The site on this glycosyltransferase family 9 protein posed a mixed chemical problem. Leucine, isoleucine, valine and methionine side chains lay among acidic and basic ones, so a binder had to cover a nonpolar surface while accommodating charges of both signs. All structures and binding effects described here were computed, and none was measured.

Target sequence: MQSEGVSGENFLIAVNVNASDVAKERRWPPENFAALADMAIQRLDARVILVGAPDEVPYVSRAAAMMSQDPVNLAGRTTLKEMIALLSMMDLFVTNDSGPLHLAYALGTPTISFYGPESPERYGPLGPIHKTIYKKLDCSPCIFFKNLKKINCKRDALCMRQITVAEAYKLLEEVHHNWLENKSGRSAQSN

Starting design, a 63-residue minibinder: MDLERFKKRGRAYQRLAEQILRRAKEKGKSSELYKAAKKIVEKFLKLFREELKKYLREERKKQ

Folding the sequences together gives this model.
């Protein structure tokens, strides 16, 4: 633990495990978020901060309880201004297709976001720092502008359940690798 | 949770707080970003104190 945590910075990840009650099918399973967060802490020495609105606290706490590693759970503890400031200082935001994704996109924070009921082609973040995982099943997308997110999923959100922790972690590793290169490149280029 | 894991948790909160404040100074030229960062760090401290109280209660129950 001696060299990396003391002399350098940790890779900071904010995580939103929630999506609005209107279309809960947009939620990647909380056990998958927990497993992904554990891997990031264990393998990359990352710091994970869980975010969420006050009414989301019970759901976020459930996801935190599934973790073997220790996140910082700020759900229900920040104002909107503080959440915006927090996201602006993160190296990565991992989230469902939800409102906070668009805040991070506007701030230029790198993102990994999960899609199924909604297609990233319509409203997904653009640019190389924003990664999406979208299992384009024959029923995807099932959310359209005109149906007001009123879906009656008969497949128990199979599109989201098919997104594996392994493929999400592969993207997370790519963002972390780029983060390491930017630290290295910035030092070298400033010479 | 044993004592050594709890101590490690406290050190992690401290390092995160220091990193957040450092980044706020580097990224933000306005006092508003730094003010928000300080409030976030105060919430980290408060969260750790809540965890400490919980830890101490659980240790008393084992005795």
């Amino acid at each position: 633990m001696q060299s990396e945590g003391v002399s350098g910075e940790n890779f900071l990840i904010a995580v939103n495990v929630n999506a609005s009650d209107v279309a809960k099918e947009r939620r990647w399973p909380p056990e998958n978020f927990a497993a992904l967060a554990d891997m990031a802490i264990q393998r990359l020495d990352a710091r994970v901060i869980l975010v969420g609105a006050p009414d989301e606290v019970p759901y976020v706490s459930r996801a935190a309880a599934m973790m073997s590693q220790d996140p910082v759970n700020l759900a229900g503890r920040t104002t909107l201004k503080e959440m915006i400031a927090l996201l602006s200082m993160m190296d990565l935001f991992v989230t469902n297709d939800s409102g906070p994704l668009h805040l991070a996109y506007a701030l230029g924070t790198p993102t990994i976001s999960f899609y199924g009921p909604e297609s990233p082609e319509r409203y997904g973040p653009l640019g190389p720092i924003h990664k999406t995982i979208y299992k384009k099943l024959d029923c995807s997308p099932c959310i359209f502008f005109k149906n007001l997110k009123k879906i009656n999923c008969k497949r128990d959100a199979l599109c989201m359940r098919q997104i594996t922790v392994a493929e999400a972690y592969k993207l997370l590793e790519e963002v972390h690798h780029n983060w390491l290169e930017n630290k290295s490149g910035r030092s070298a280029q400033s010479n | 949770m044993d004592l050594e894991r709890f101590k490690k948790r406290g050190r992690a909160y401290q390092r995160l707080a220091e990193q957040i404040l450092r980044r706020a100074k580097e990224k933000g030229k306005s006092s508003e970003l730094y003010k928000a960062a300080k409030k976030i760090v105060e919430k980290f401290l408060k969260l750790f104190r809540e965890e400490l109280k919980k830890y101490l209660r659980e240790e008393r129950k084992k005795q």

The binder presented two helices to the target. Each trial made one or more swaps in the template, the best design up to that point, and was judged against it.

## Trial 1: R5L/R23K

The R5L/R23K mutant looked level with the template in predicted binding. On helix 1, L5 lost the arginine's salt bridge to target D70 and its hydrogen bond to the S68 backbone. K23, further along that helix, gave up the bridge to target E9 but kept those contacts that reached D91, L12 and the M89 backbone. Lysine apparently preserved enough of arginine's role, although neither swap was retained.

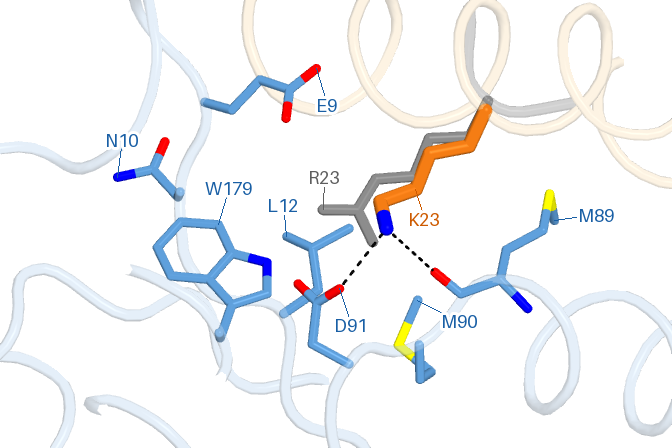
R23K near target E9, L12, M89 and D91, with the old side chain gray, the new one orange and target residues blue. Throughout, dashed lines are the polar contacts of just the one model drawn; the description keeps to bonds found in a majority of the models.

## Trial 2: L16H

L16H was predicted to be a large regression. In helix 1, L16 had rested against target L12, I49 and V72, a nonpolar patch on the strands and an adjacent loop. Histidine packed against target R47 instead, suggesting that its flat, polar ring was a poor match for the patch.

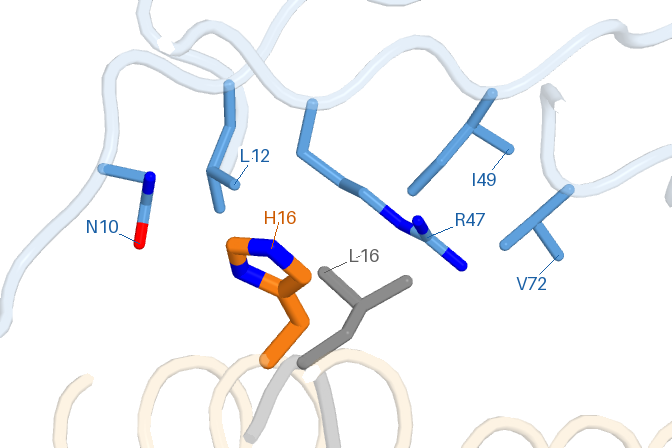
L16H with target L12, R47, I49 and V72.

## Trial 3: E50R

Against the target, the E50R form was predicted to perform on a par with the template. The swap turned a salt bridge between helix 2 and target R77 into a close pairing of positive charges. Water may have screened both interactions, and E50 stayed.

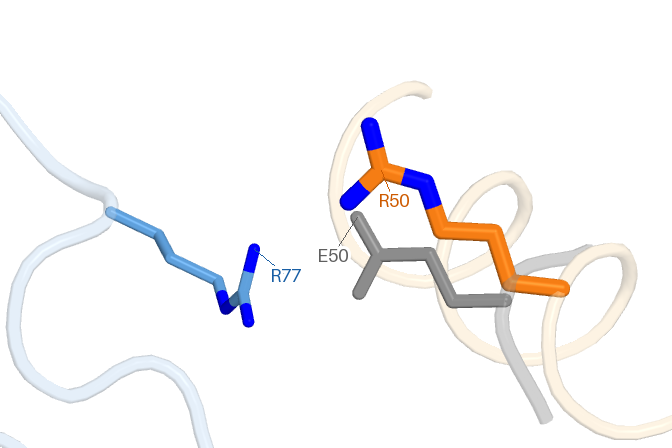
E50R beside target R77.

## Trial 4: R5Q/L16W

With R5Q/L16W in place, the binder was expected to grip more loosely than the template. Q5 made no lasting contact, while W16 reached target R47 and V72 but left L12 and I49. The swaps were not separated, but the earlier tolerance of L5 suggested that the bulky ring at position 16 was the likelier cause.

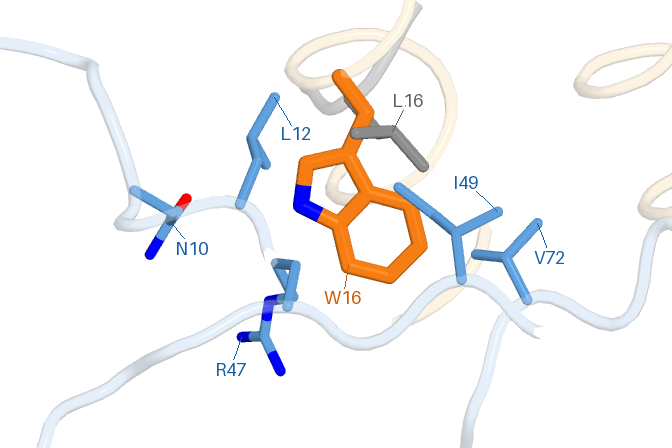
L16W with target L12, R47, I49 and V72.

## Trial 5: L47V/E50G

The L47V/E50G mutant looked like neither a gain nor a loss in the predictions and was set aside. In helix 2, the shorter V47 still lay against target R77, whereas G50 abandoned the salt bridge to it. This again suggested that the bridge contributed little.

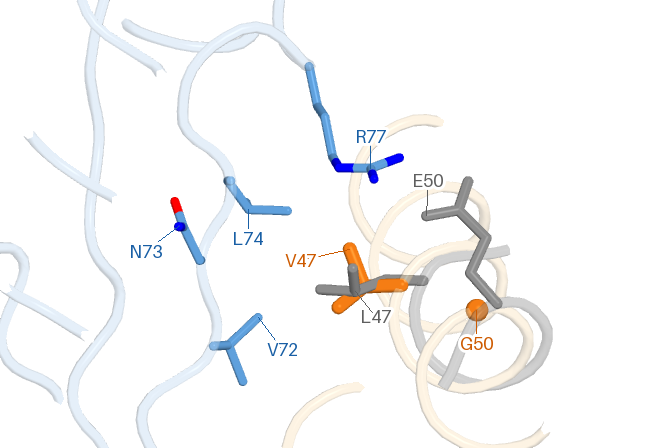
L47V/E50G near target L74 and R77.

## Trial 6: A12R

For A12R, the computed result was essentially no change, and the template stood. The alanine in helix 1 had only grazed target R47. Arginine packed against that residue but also brought a like charge close, and the two effects may have cancelled.

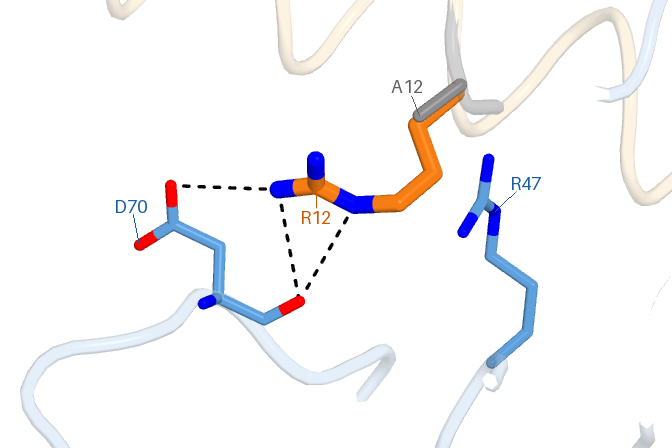
A12R with target R47 and D70.

## Trial 7: R5H

The R5H form was modelled as performing about as well as the template and was not adopted. Histidine hydrogen-bonded to target D70, replacing the arginine's salt bridge and its bond to the S68 backbone. Position 5 therefore did not seem to need a positive charge.

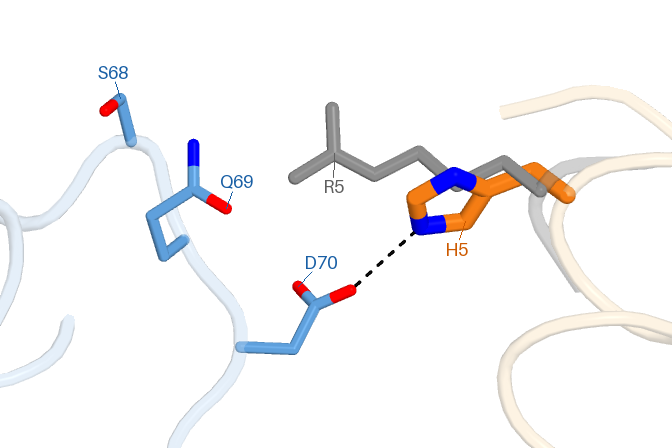
R5H beside target S68, Q69 and D70.

## Trial 8: A12T/K27L

Once A12T/K27L was introduced, the binder was predicted to hold the target more tightly, and this design became the template. T12, like alanine, only brushed target R47. At the end of helix 1, L27 gave up the lysine's hydrogen bond to the target S88 backbone and lightly touched S88 and M89.

Elsewhere, binder R23 gained packing against target M89, and binder R9 traded its salt bridge with target D70 for a hydrogen bond to that residue's backbone. These modest changes did not clearly explain the gain, and neither swap could be credited alone.

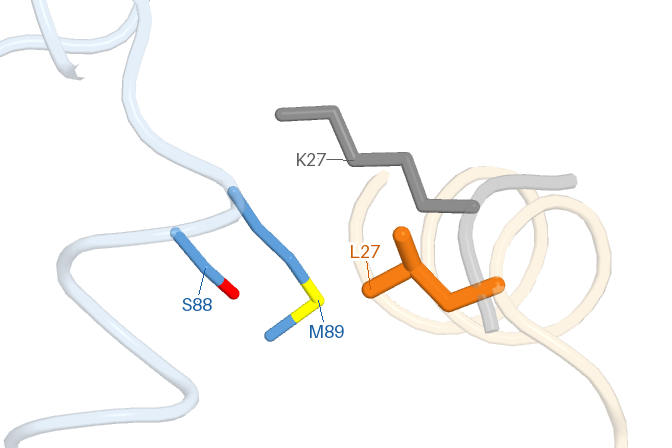
K27L beside target S88 and M89.

## Trial 9: R23Q

The R23Q mutant looked like a large step backward in predicted binding. Glutamine kept the hydrogen bond to the target M89 backbone but lost the salt bridges to E9 and D91 and the packing on L12 and M89. Given the earlier tolerance of lysine, the position appeared to need a long, positively charged side chain.

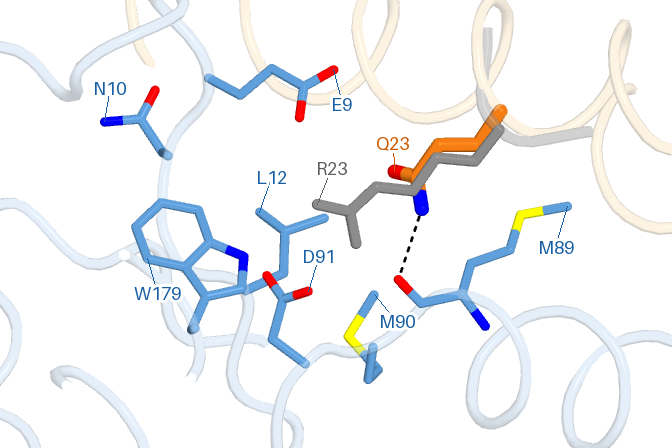
R23Q with target E9, L12, M89 and D91.

## Trial 10: I40T/F44Y

I40T/F44Y was computed to be a regression from the template. In helix 2, I40 had packed against E82 and L86 of a target helix, which the smaller, polar threonine scarcely reached. Y44 kept the phenylalanine's contacts with target V72 and L74. Lost packing at position 40 was a plausible cause, though a cost from the tyrosine hydroxyl could not be excluded.

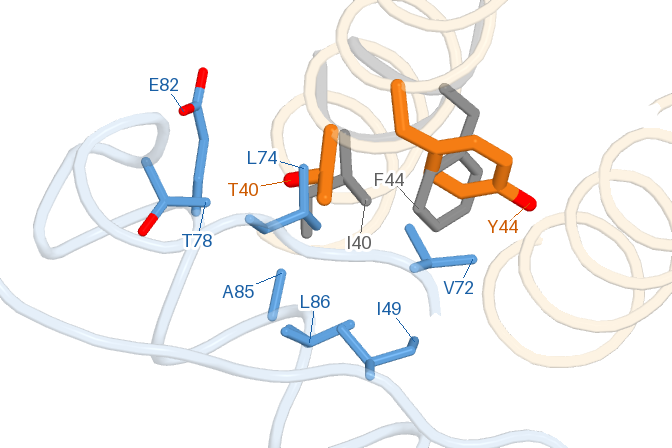
I40T/F44Y with target V72, L74, E82 and L86.

## Trial 11: R9V/Q19N

The R9V/Q19N form was predicted to perform much like the template, which was kept. In helix 1, V9 still packed on target D70 but lacked the arginine's hydrogen bonds to the D70 and P71 backbone. N19 lost contact with target E9, stayed against L12, and bonded to the side chain of N10 as well as its backbone. The new bonding may have offset the losses.

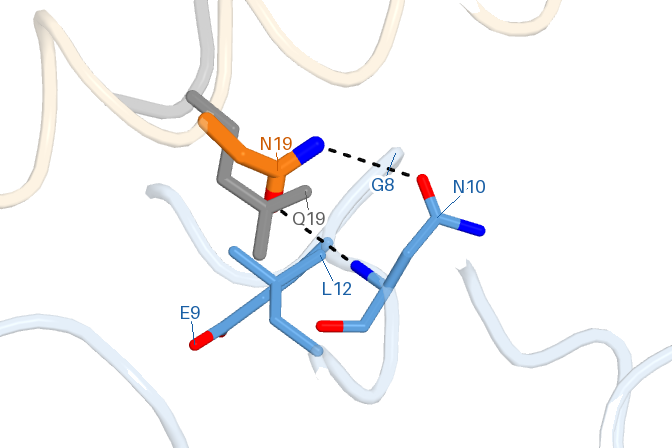
Q19N with target E9, N10 and L12.

## Trial 12: R23W

With R23W, the binder was expected to grip far more loosely, and its modelled pose shifted. Tryptophan lay against target A85, S88 and M89 but lost the bridges to E9 and D91 and the backbone hydrogen bond. Added nonpolar bulk apparently could not replace a positive charge beside these acidic residues.

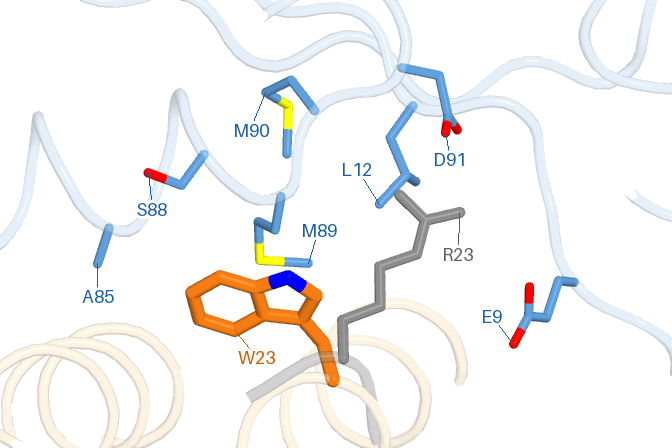
R23W with target E9, A85, S88, M89 and D91.

## Trial 13: Y13V/A36K

The Y13V/A36K mutant looked like a step backward in the predictions. V13 in helix 1 lost the tyrosine's contact with target V72, and binder L16 also left V72. In helix 2, K36 packed on target K81, E82 and A85, which alanine had only skimmed. The uncovering of V72 may have outweighed this added contact, but the lysine could also have carried a cost.

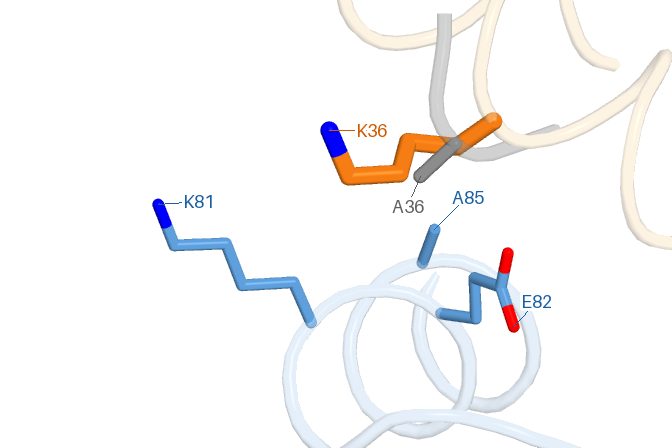
A36K with target K81, E82 and A85.

## Trial 14: E32D/I40R

E32D/I40R was predicted to be a severe regression, and no reliable bound arrangement emerged. In helix 2 of the template, E32 had only brushed target K81, whereas I40 packed on E82 and L86. New contacts could not be assigned, but a long, charged side chain in that packed position seemed the more disruptive change.

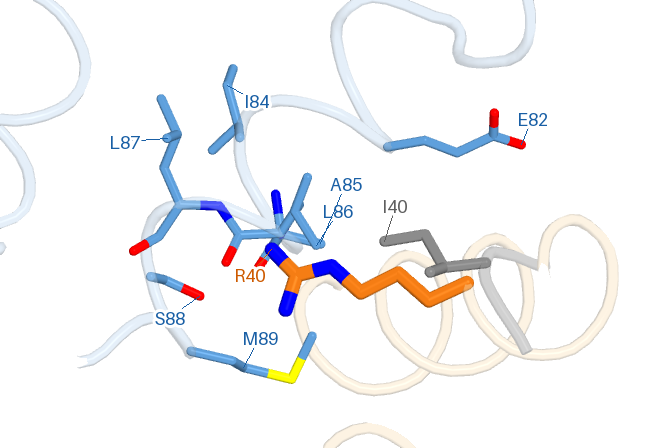
I40R laid onto the earlier design's pose, near target E82, A85 and L86.

## Trial 15: R9P/I40M

Against the target, the R9P/I40M form was predicted to perform far worse than the template. P9 lost the hydrogen bonds to the target backbone and hardly met D70, and binder R5 lost its hold on target S68 and D70. M40 kept target L86 but exchanged E82 for L74. Proline may have distorted helix 1, since valine had been tolerated there, but the methionine's share of the loss remained unknown.

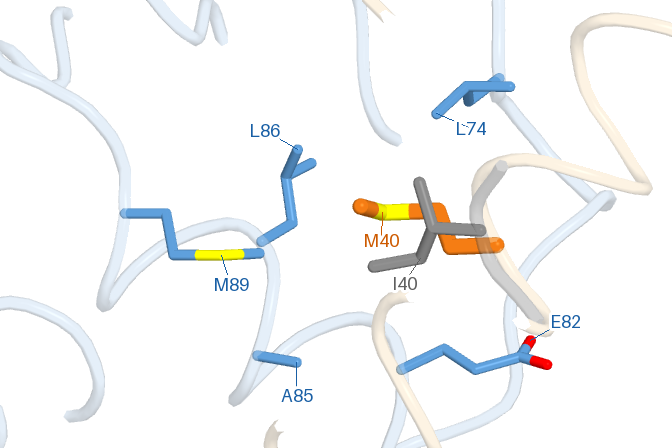
I40M with target L74, E82 and L86.

## Trial 16: I40R

With I40R alone, the binder was expected to grip far more loosely, and again no pose could be trusted. This swap was thus sufficient for a large loss without E32D. Although target E82 offered an opposite charge, arginine probably fitted poorly where isoleucine had met L86.

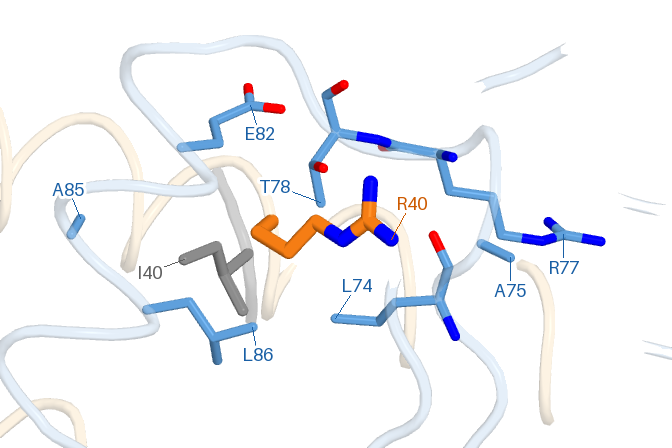
I40R laid onto the earlier design's pose, near target L74, E82 and L86.

## Trial 17: K29F

The K29F mutant looked like an improvement in predicted binding and became the template. The lysine, in the loop between the binder's helices, had made no persistent contact. Phenylalanine packed against target A85, S88 and M89, and binder L27 also settled against M89. The ring probably helped by extending nonpolar coverage along the target helix while leaving the R23 salt bridges intact.

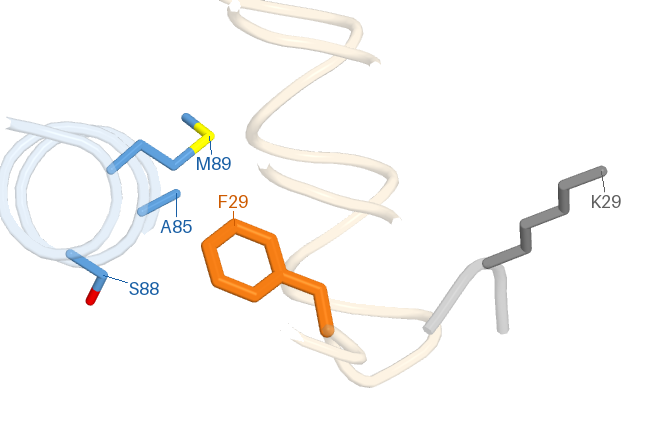
K29F with target A85, S88 and M89, with the old binder laid onto the new pose.

## The final design

The best design carried A12T/K27L/K29F. It was predicted to bind better than the starting design, and its interface was modelled with confidence.

Final sequence: MDLERFKKRGRTYQRLAEQILRRAKELGFSSELYKAAKKIVEKFLKLFREELKKYLREERKKQ

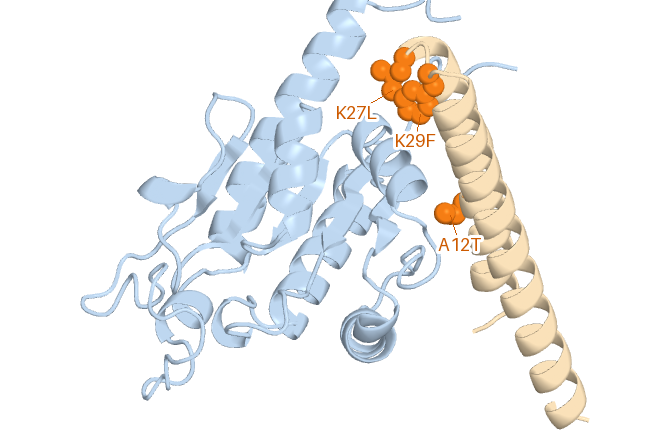
The final complex, with the target pale blue, the binder pale orange and the side chains that differ from the start as orange spheres.

## What the target wanted

The predictions favored leucine at binder position 16, against target L12, I49 and V72, and isoleucine at 40, against target E82 and L86. They favored a long, positive side chain at 23, where arginine reached target E9 and D91 and lysine was tolerated in a paired swap. Phenylalanine at 29 added useful cover over target A85, S88 and M89. The pairing of T12 with L27 was also favored, and less direct evidence supported keeping Y13 against target V72.

Binder positions 5, 9, 19, 47 and 50 appeared more permissive, so an individual salt bridge or hydrogen bond was not always worth preserving. The predictions argued most clearly against histidine at 16, glutamine or tryptophan at 23, and arginine at 40. On the evidence of paired swaps only, they also cautioned against tryptophan at 16, threonine or methionine at 40, and proline within helix 1.